# Nanobody design against a bacterial imine deaminase

The target is a bacterial reactive intermediate/imine deaminase. The site is a mostly helical surface with adjoining loops, where charged side chains surround nonpolar ones. Every structure and outcome here is a model prediction, and experiments might show something different.

Target sequence: MSKQVIFSDKVATPQVPLSRAVKVGNLIFVSGSTPYDVNHRVAKGDFRAQMVQSMESLKAILEVAGSSLDKVVKVNVILTDISNFQTMNEIYRTYFKEGNYPARTTIEAKLAGKDFLLEIECVAEA

Starting nanobody: QVQLQESGGGLVQAGGSLRLSCAAAGRTSSLQGMGWFRQAPGKEREFVGTMLLKINFAYYADSVKGRFIISRDNAKNTVYLQMNSLKPEDTAVYYCAAPERLGLLPKDYDYWGQGTQVTVSS

The predicted pose of the binder on its target:
């Protein structure tokens, strides 16, 4: 199986050496969706707005790849402040069907952008 | 089934305000959000803003952020769009919509109202 790099103008263009997503066989690996919009703007200090933007970016790149949030099997959530865990969950659950959530890990860590309050990556079926 | 009905549209001068209402009826307990879209003549329907009902959080398109405020009345199953500092560019048919899952695109929304006309004169 050869890898297929996925491109989209519906998400922020990478400014570092990564692909937004890579498809191999029946799996799609999605790079961490930062809270950038397509113009590389961030809602500074606004966790809820950043969460929505990151989820919408994740959804957009999956759809370009021929997949969807319904086909996500694993999610990793990185928060810069774990006190946002409950708020993250309340927004997160609105993007998935109850009873069919993907497997998930959530951690607290510093991120590569000083204004980022979260980052989300996932693996999905094609 | 959910039924949505908009009201409050009309003619207003630039710089003015209007308040739109969207009343929801039917099986409303399963709704994740209620949002607003608009369609100007000759253009596609575009996102205005949405309210996540369970956490009372509103998310807005850049073009209206700071001027439009979404609020709700739980007792009446009603969401409001307060539109301030209106511009001629805000002229459109405004639609209330509700998704079963959150989204910012028209295709993400399962239930739609009939629309209410807002006209902003210069």
């Amino acid at each position: 199986m050869s890898k297929q790099v996925i491109f989209s103008d519906k998400v922020a263009t990478p400014q570092v050496p990564l692909s937004r997503a890579v498809k191999v066989g029946n799996l799609i690996f999605v790079s961490g969706s930062t809270p950038y919009d397509v113009n590389h703007r961030v809602a500074k200090g606004d966790f809820r707005a950043q969460m929505v933007q990151s989820m919408e970016s994740l959804k957009a790149i999956l759809e370009v790849a021929g997949s969807s949030l319904d086909k996500v099997v694993k999610v990793n959530v990185i928060l810069t402040d774990i006190s946002n865990f409950q708020t993250m969950n309340e927004i997160y659950r609105t993007y998935f069907k109850e009873g069919n959530y993907p497997a998930r890990t959530t951690i607290e860590a510093k991120l590569a952008g000083k204004d980022f309050l979260l980052e989300i990556e996932c693996v999905a079926e094609a | 089934q959910v039924q949505l009905q908009e009201s409050g549209g009309g003619l207003v001068q630039a710089g003015g305000s209007l308040r739109l209402s969207c009343a929801a009826a039917g099986r409303t307990s399963s709704l994740q959000g209620m949002g607003w879209f608009r369609q100007a003549p000759g253009k596609e329907r575009e996102f205005v803003g949405t309210m996540l009902l369970k956490i009372n959080f509103a998310y807005y398109a850049d073009s209206v952020k700071g001027r439009f405020i979404i609020s709700r009345d739980n007792a009446k199953n009603t969401v409001y769009l307060q539109m301030n500092s209106l511009k001629p560019e805000d002229t459109a048919v405004y639609y209330c919509a509700a998704p079963e899952r959150l989204g910012l695109l028209p295709k993400d929304y399962d239930y739609w109202g009939q629309g209410t006309q807002v006209t902003v004169s210069s």

Numbering is sequential along each chain, rather than following an antibody scheme. Edits always refer to the binder.

At the start, CDR2 lay against the target's R48, A49, V52, E90, I91 and T94. CDR3 reached the target's T94 through K97, along with E56, K59, E63 and D70.

## 1. I55Y and D108Y

Predicted binding after I55Y and D108Y fell sharply from the start. In CDR2, I55 had packed against the target's E90 and I91; in CDR3, D108 had formed a salt bridge with the target's K59. The design had no reliable pose, and neither tyrosine could be blamed individually.

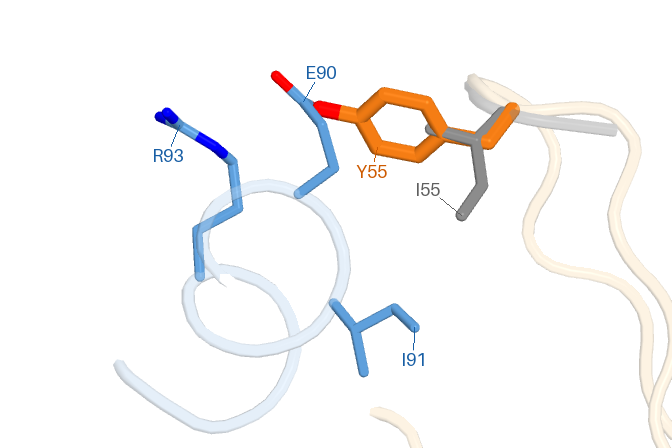
I55Y overlaid on the earlier pose near target E90, I91 and R93, with the old side chain gray, the new one orange and target residues blue. The close-ups each come from a single predicted structure, whose polar contacts are dashed; the text follows the consensus of the predictions, so the two can differ.

## 2. R101Q and L105R

Introduced into CDR3, R101Q and L105R tightened predicted binding. Q101 replaced a salt bridge to the target's D70 with hydrogen bonds to D70 and the Y95 backbone. L105 had made no steady contact, whereas R105 paired with the target's E63, despite the like charge of K59 nearby. The binder's L102 also gained a backbone hydrogen bond to K59, and its L104 reached V52. The edits shared the credit, and this became the best design so far.

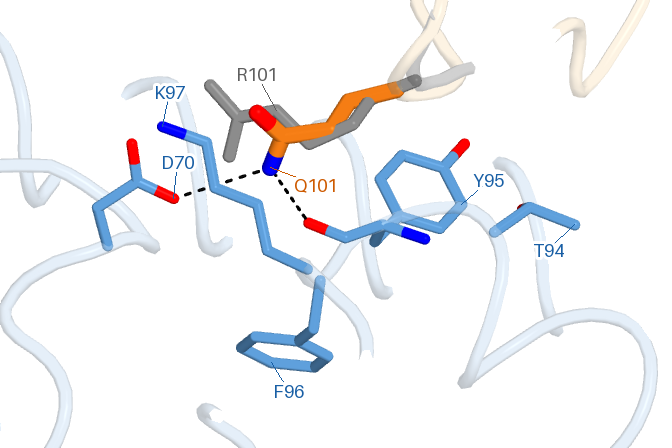
R101Q beside target D70, Y95, F96 and K97.

## 3. Y59W and D108E

With Y59W and D108E, the nanobody was predicted to be a much looser partner. Y59 in CDR2 had rested on the target's A49 and V52, and D108 had paired with its K59. No dependable pose emerged. Both edits kept the chemistry but added size, so either might have fitted poorly.

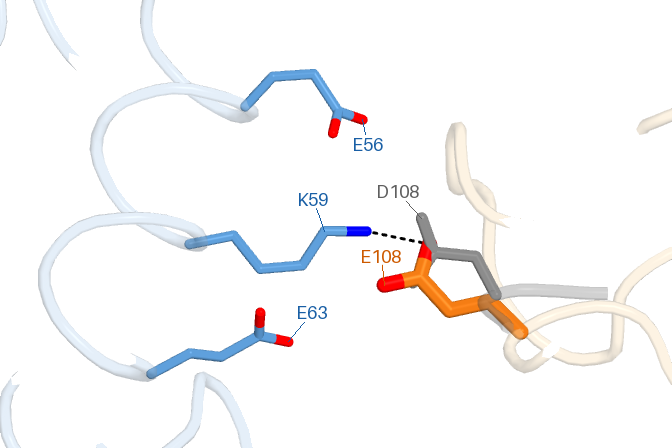
D108E beside target E56, K59 and E63.

## 4. K54Y and F57S

In the model, binding dropped steeply after the CDR2 edits K54Y and F57S. K54 had lacked a steady contact, while F57 had packed on the target's R48 and A49. Losing that ring seemed the likelier cause, but the pairing and an uncertain pose left this open.

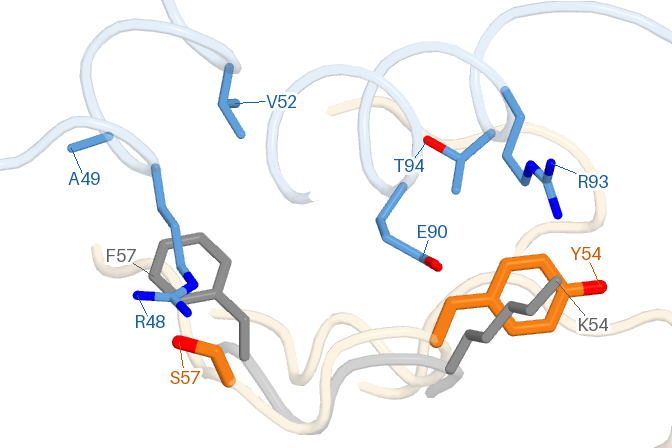
F57S and K54Y near target R48, A49, E90 and R93.

## 5. G103R and L104V

The CDR3 edits G103R and L104V greatly loosened predicted binding. G103 had only grazed the target's E56 and K59, and L104 had covered V52 and E56. The model could not place the design reliably. Arginine may have crowded the loop, or valine may have been too short.

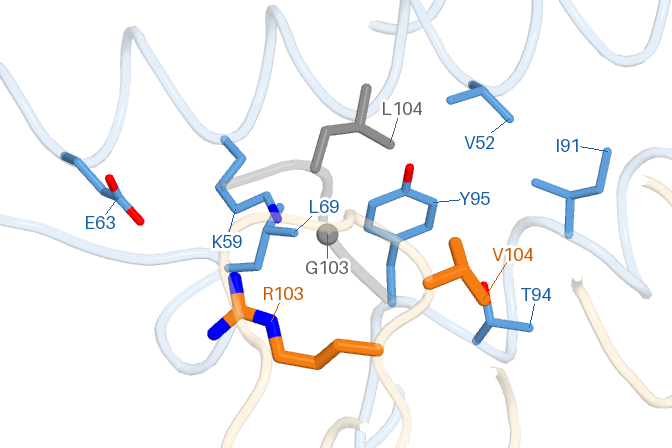
L104V and G103R overlaid on the earlier pose near target V52, K59 and Y95.

## 6. I55N

I55N alone made the nanobody a far weaker predicted partner. The isoleucine's packing on the target's E90 and I91 gave way to no clear pose. Since tyrosine had also appeared in a poor design, this position probably suited a compact nonpolar side chain.

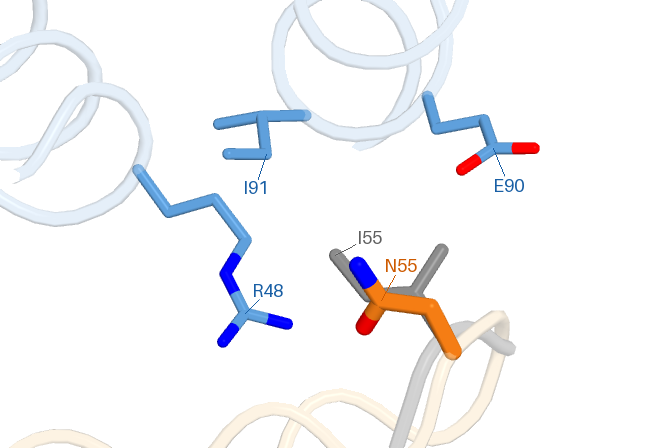
I55N overlaid on the earlier pose near target R48, E90 and I91.

## 7. F57L and D108S

Modelled binding after F57L and D108S moved far downward. The edits removed the ring lying on the target's R48 and A49 and the charge paired with its K59. Serine should also have eased repulsion from the target's E56 and E63, but no trustworthy pose showed any benefit.

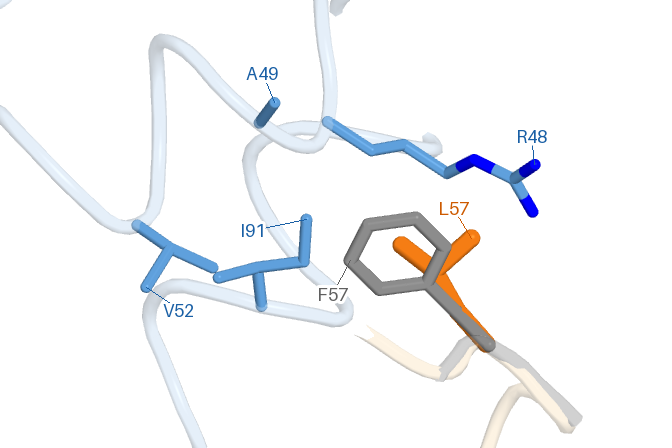
F57L overlaid on the earlier pose near target R48, A49 and V52.

## 8. Y59G and R105Y

Together, Y59G and R105Y severely weakened predicted binding. Glycine had no side chain to cover the target's A49 and V52, and tyrosine could not reproduce R105's salt bridge to E63. The pose was unresolved, and either loss might have been responsible.

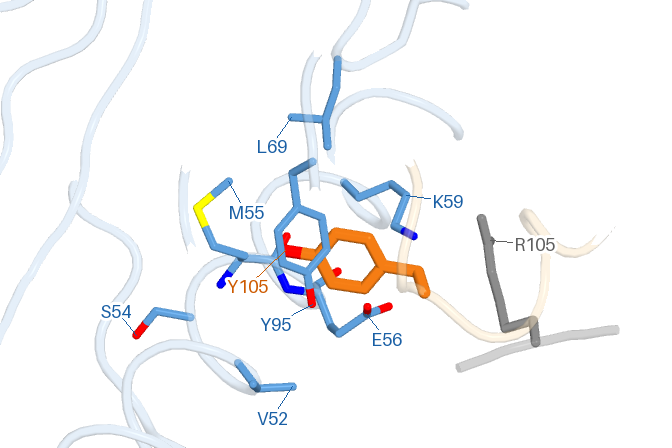
R105Y overlaid on the earlier pose near target E56, K59 and Y95.

## 9. F57H

With F57H, the target was predicted to find the nanobody a much looser partner. No convincing pose replaced the packing on the target's R48 and A49. Histidine's smaller, more polar ring apparently could not stand in for phenylalanine's.

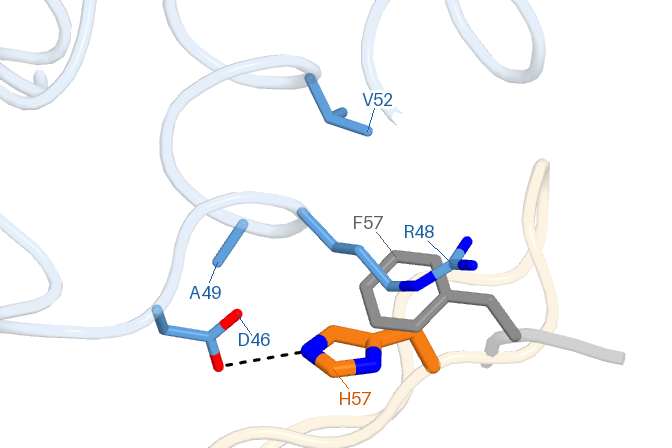
F57H beside target D46, R48, A49 and V52.

## 10. F57Y and Q101R

Predicted binding after F57Y and Q101R stayed about level. Y57 kept the packing on the target's R48 and hydrogen-bonded to the A49 backbone. R101 regained its salt bridge to the target's D70 but lost the bond to the Y95 backbone. The effects might have cancelled, and the best design so far stood.

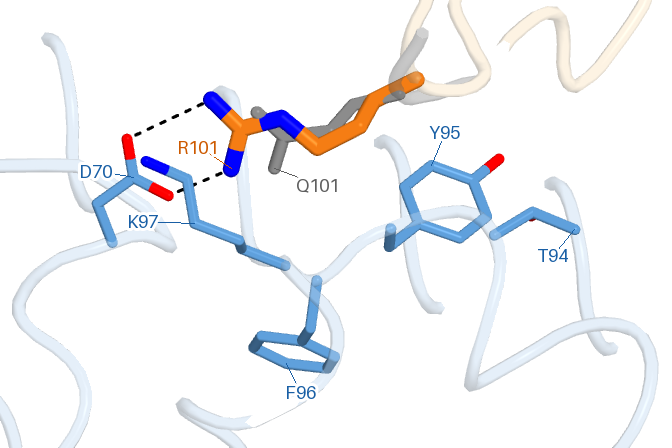
Q101R beside target D70, Y95, F96 and K97.

## 11. G103L

On its own, G103L sharply loosened predicted binding. Glycine had merely brushed the target's E56 and K59, yet leucine left no credible pose. Together with the earlier arginine design, this suggested that the loop lacked room for a side chain or needed glycine's backbone freedom.

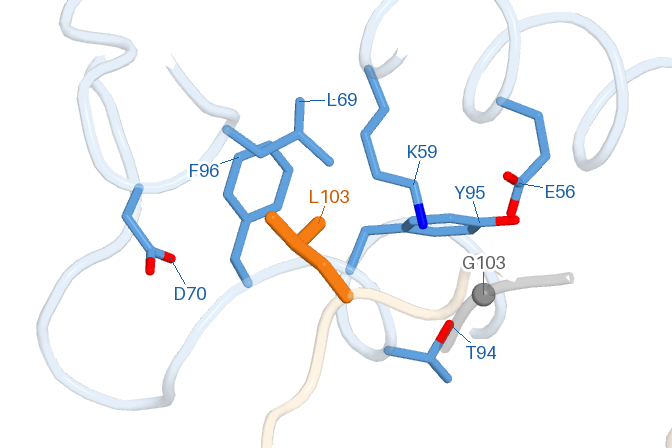
G103L overlaid on the earlier pose near target E56, K59 and Y95.

## 12. F57Y

F57Y alone made the nanobody a tighter predicted partner. The ring still lay on the target's R48, and packing against A49 became a hydrogen bond to its backbone, plausibly through the added hydroxyl. The edit was carried forward. Because design 10 differed only in having R101, the comparison also favored glutamine there.

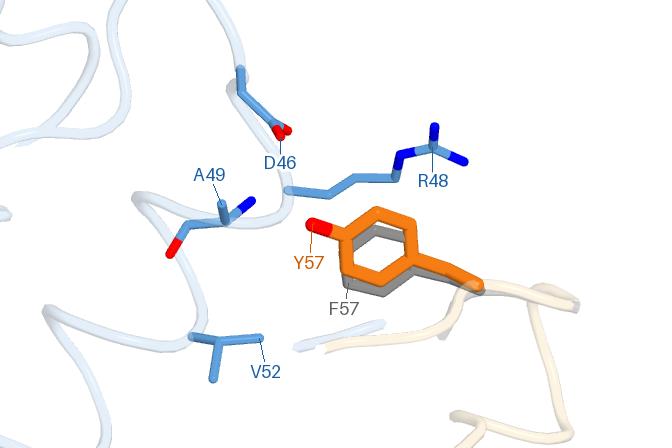
F57Y beside target D46, R48, A49 and V52.

## 13. Y59W and L104F

The model put binding far lower after Y59W and L104F. Both original residues had touched the target's V52, with Y59 also on A49 and L104 on E56. Larger side chains may have crowded this shared patch, though no reliable pose was available to show it.

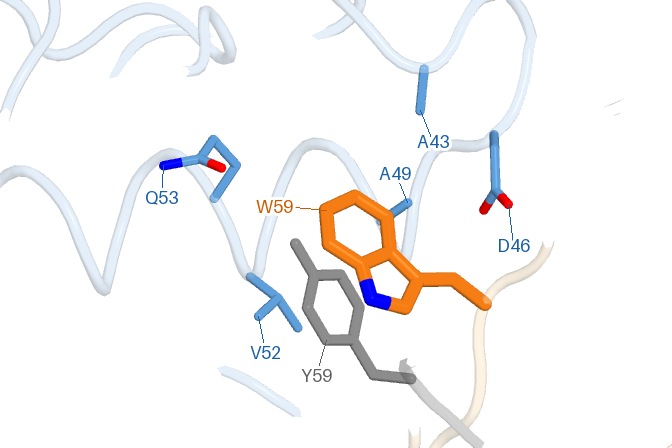
Y59W beside target A49, V52 and Q53.

## 14. L102F

Added to the best design so far, the CDR3 edit L102F tightened predicted binding. F102 kept leucine's packing on the target's T94 and Y95 and its backbone hydrogen bonds to K59 and T94. It also reached V52, while the binder's L52 settled against T94. The ring probably filled this nonpolar patch more completely, and it was retained.

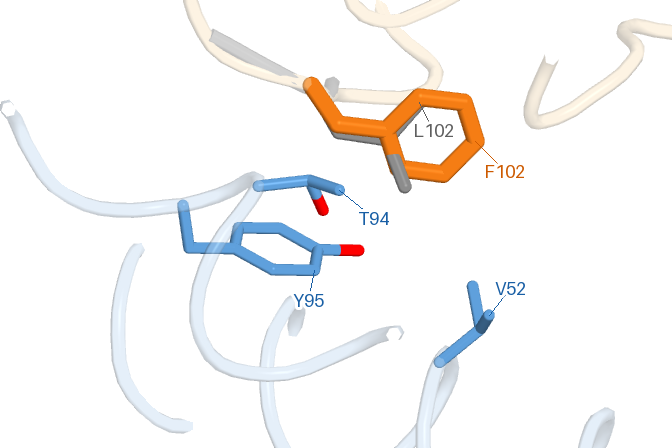
L102F beside target V52, T94 and Y95.

## 15. L104M

L104M left the nanobody a far looser predicted partner. M104 still touched the target's E56 but lost V52. Elsewhere, the binder's L52 left T94 and Y57 lost its bond to A49, although Q101 gained packing on Y95. Leucine's particular shape may have helped seat both loops, consistent with the poor valine and phenylalanine designs.

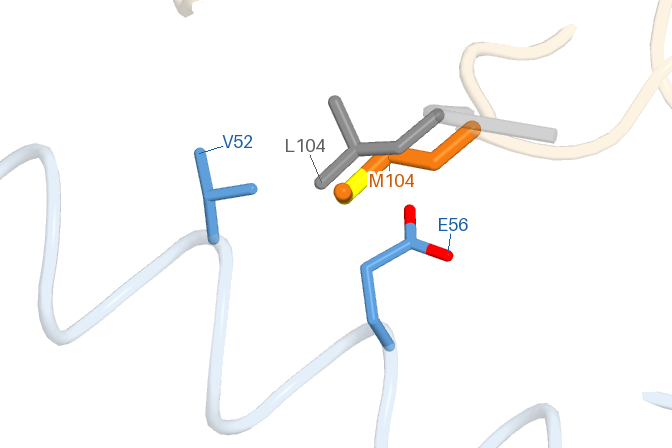
L104M beside target V52 and E56.

## 16. G103Y

Computed binding after G103Y declined steeply. Glycine had lightly touched the target's E56, K59 and Y95, and tyrosine gave no dependable pose. As with leucine and arginine, the likely problem was having a side chain here at all.

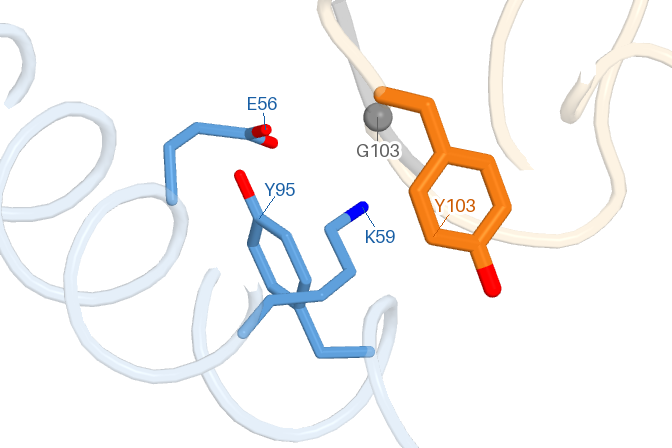
G103Y overlaid on the earlier pose near target E56, K59 and Y95.

## 17. F102Y

The F102Y edit loosened predicted binding. Y102 kept the packing on the target's V52, T94 and Y95 and the same backbone hydrogen bonds, so the contacts did not explain the decline. One possibility was the cost of burying a hydroxyl without a partner.

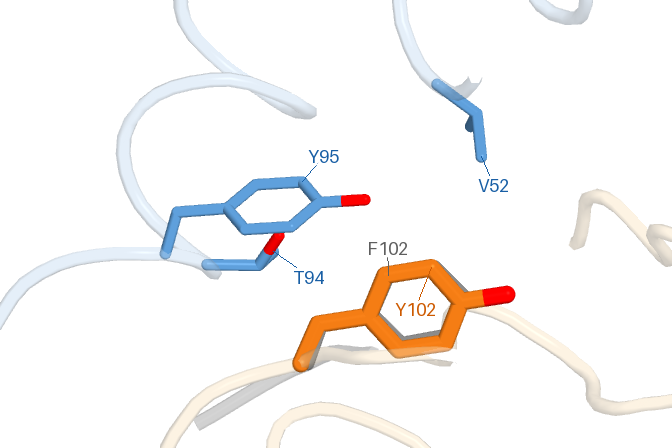
F102Y beside target V52, T94 and Y95.

## 18. Y57P and Y59S

With Y57P and Y59S, the nanobody was expected to bind far more loosely. These edits removed the CDR2 rings covering the target's R48, A49 and V52, along with the hydrogen bond to A49, and the pose became uncertain. Proline may also have distorted the backbone.

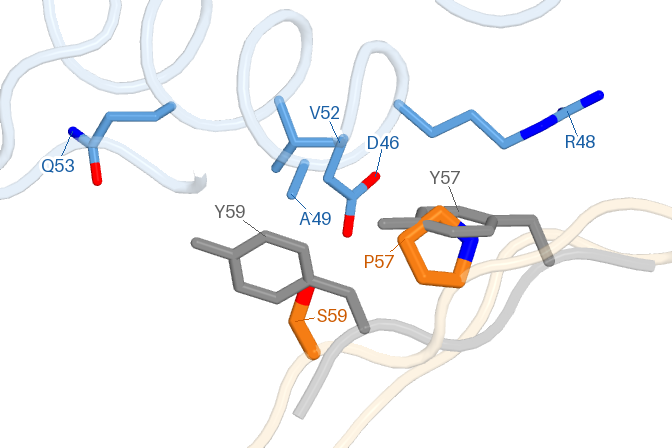
Y57P and Y59S beside target R48, A49, V52 and Q53.

## What this target wants from a binder

The best design overall was design 14, carrying F57Y, R101Q, L102F and L105R. Its predicted binding was far better than the start's, and its interface was modelled with confidence.

Final nanobody: QVQLQESGGGLVQAGGSLRLSCAAAGRTSSLQGMGWFRQAPGKEREFVGTMLLKINYAYYADSVKGRFIISRDNAKNTVYLQMNSLKPEDTAVYYCAAPEQFGLRPKDYDYWGQGTQVTVSS

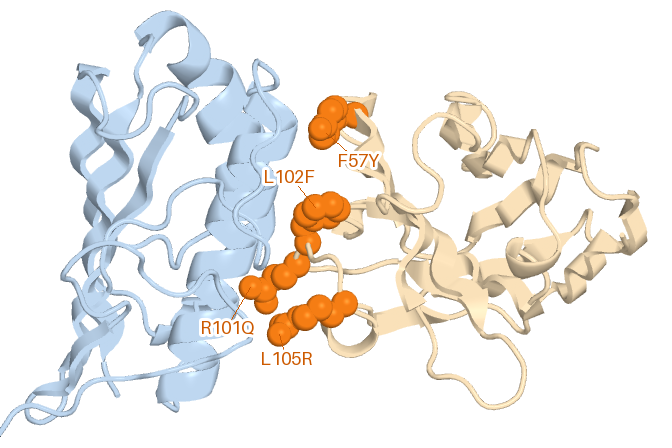
The final complex, with the target pale blue, the binder pale orange and side chains that differ from the start as orange spheres.

The predictions favored closely fitted packing on the target's V52, I91, T94 and Y95. On the binder, that meant isoleucine at 55, phenylalanine at 102 and leucine at 104, with L52 and Y59 alongside. They also favored polar groups that reached the target's backbone: tyrosine at 57 for A49, and glutamine at 101 for Y95.

Around this core, the binder's R105 and K107 paired with the target's E63, D108 with K59, and framework D62 with R41. Edits at 59, 105 and 108 always came with others, and 52, 62 and 107 were never varied, so their individual needs remained uncertain.

The predictions argued against replacing G103, putting asparagine at 55 or methionine at 104, and shrinking the ring at 57. They favored an added hydroxyl where it found a partner, as at 57, and disfavored it at 102, where it found none.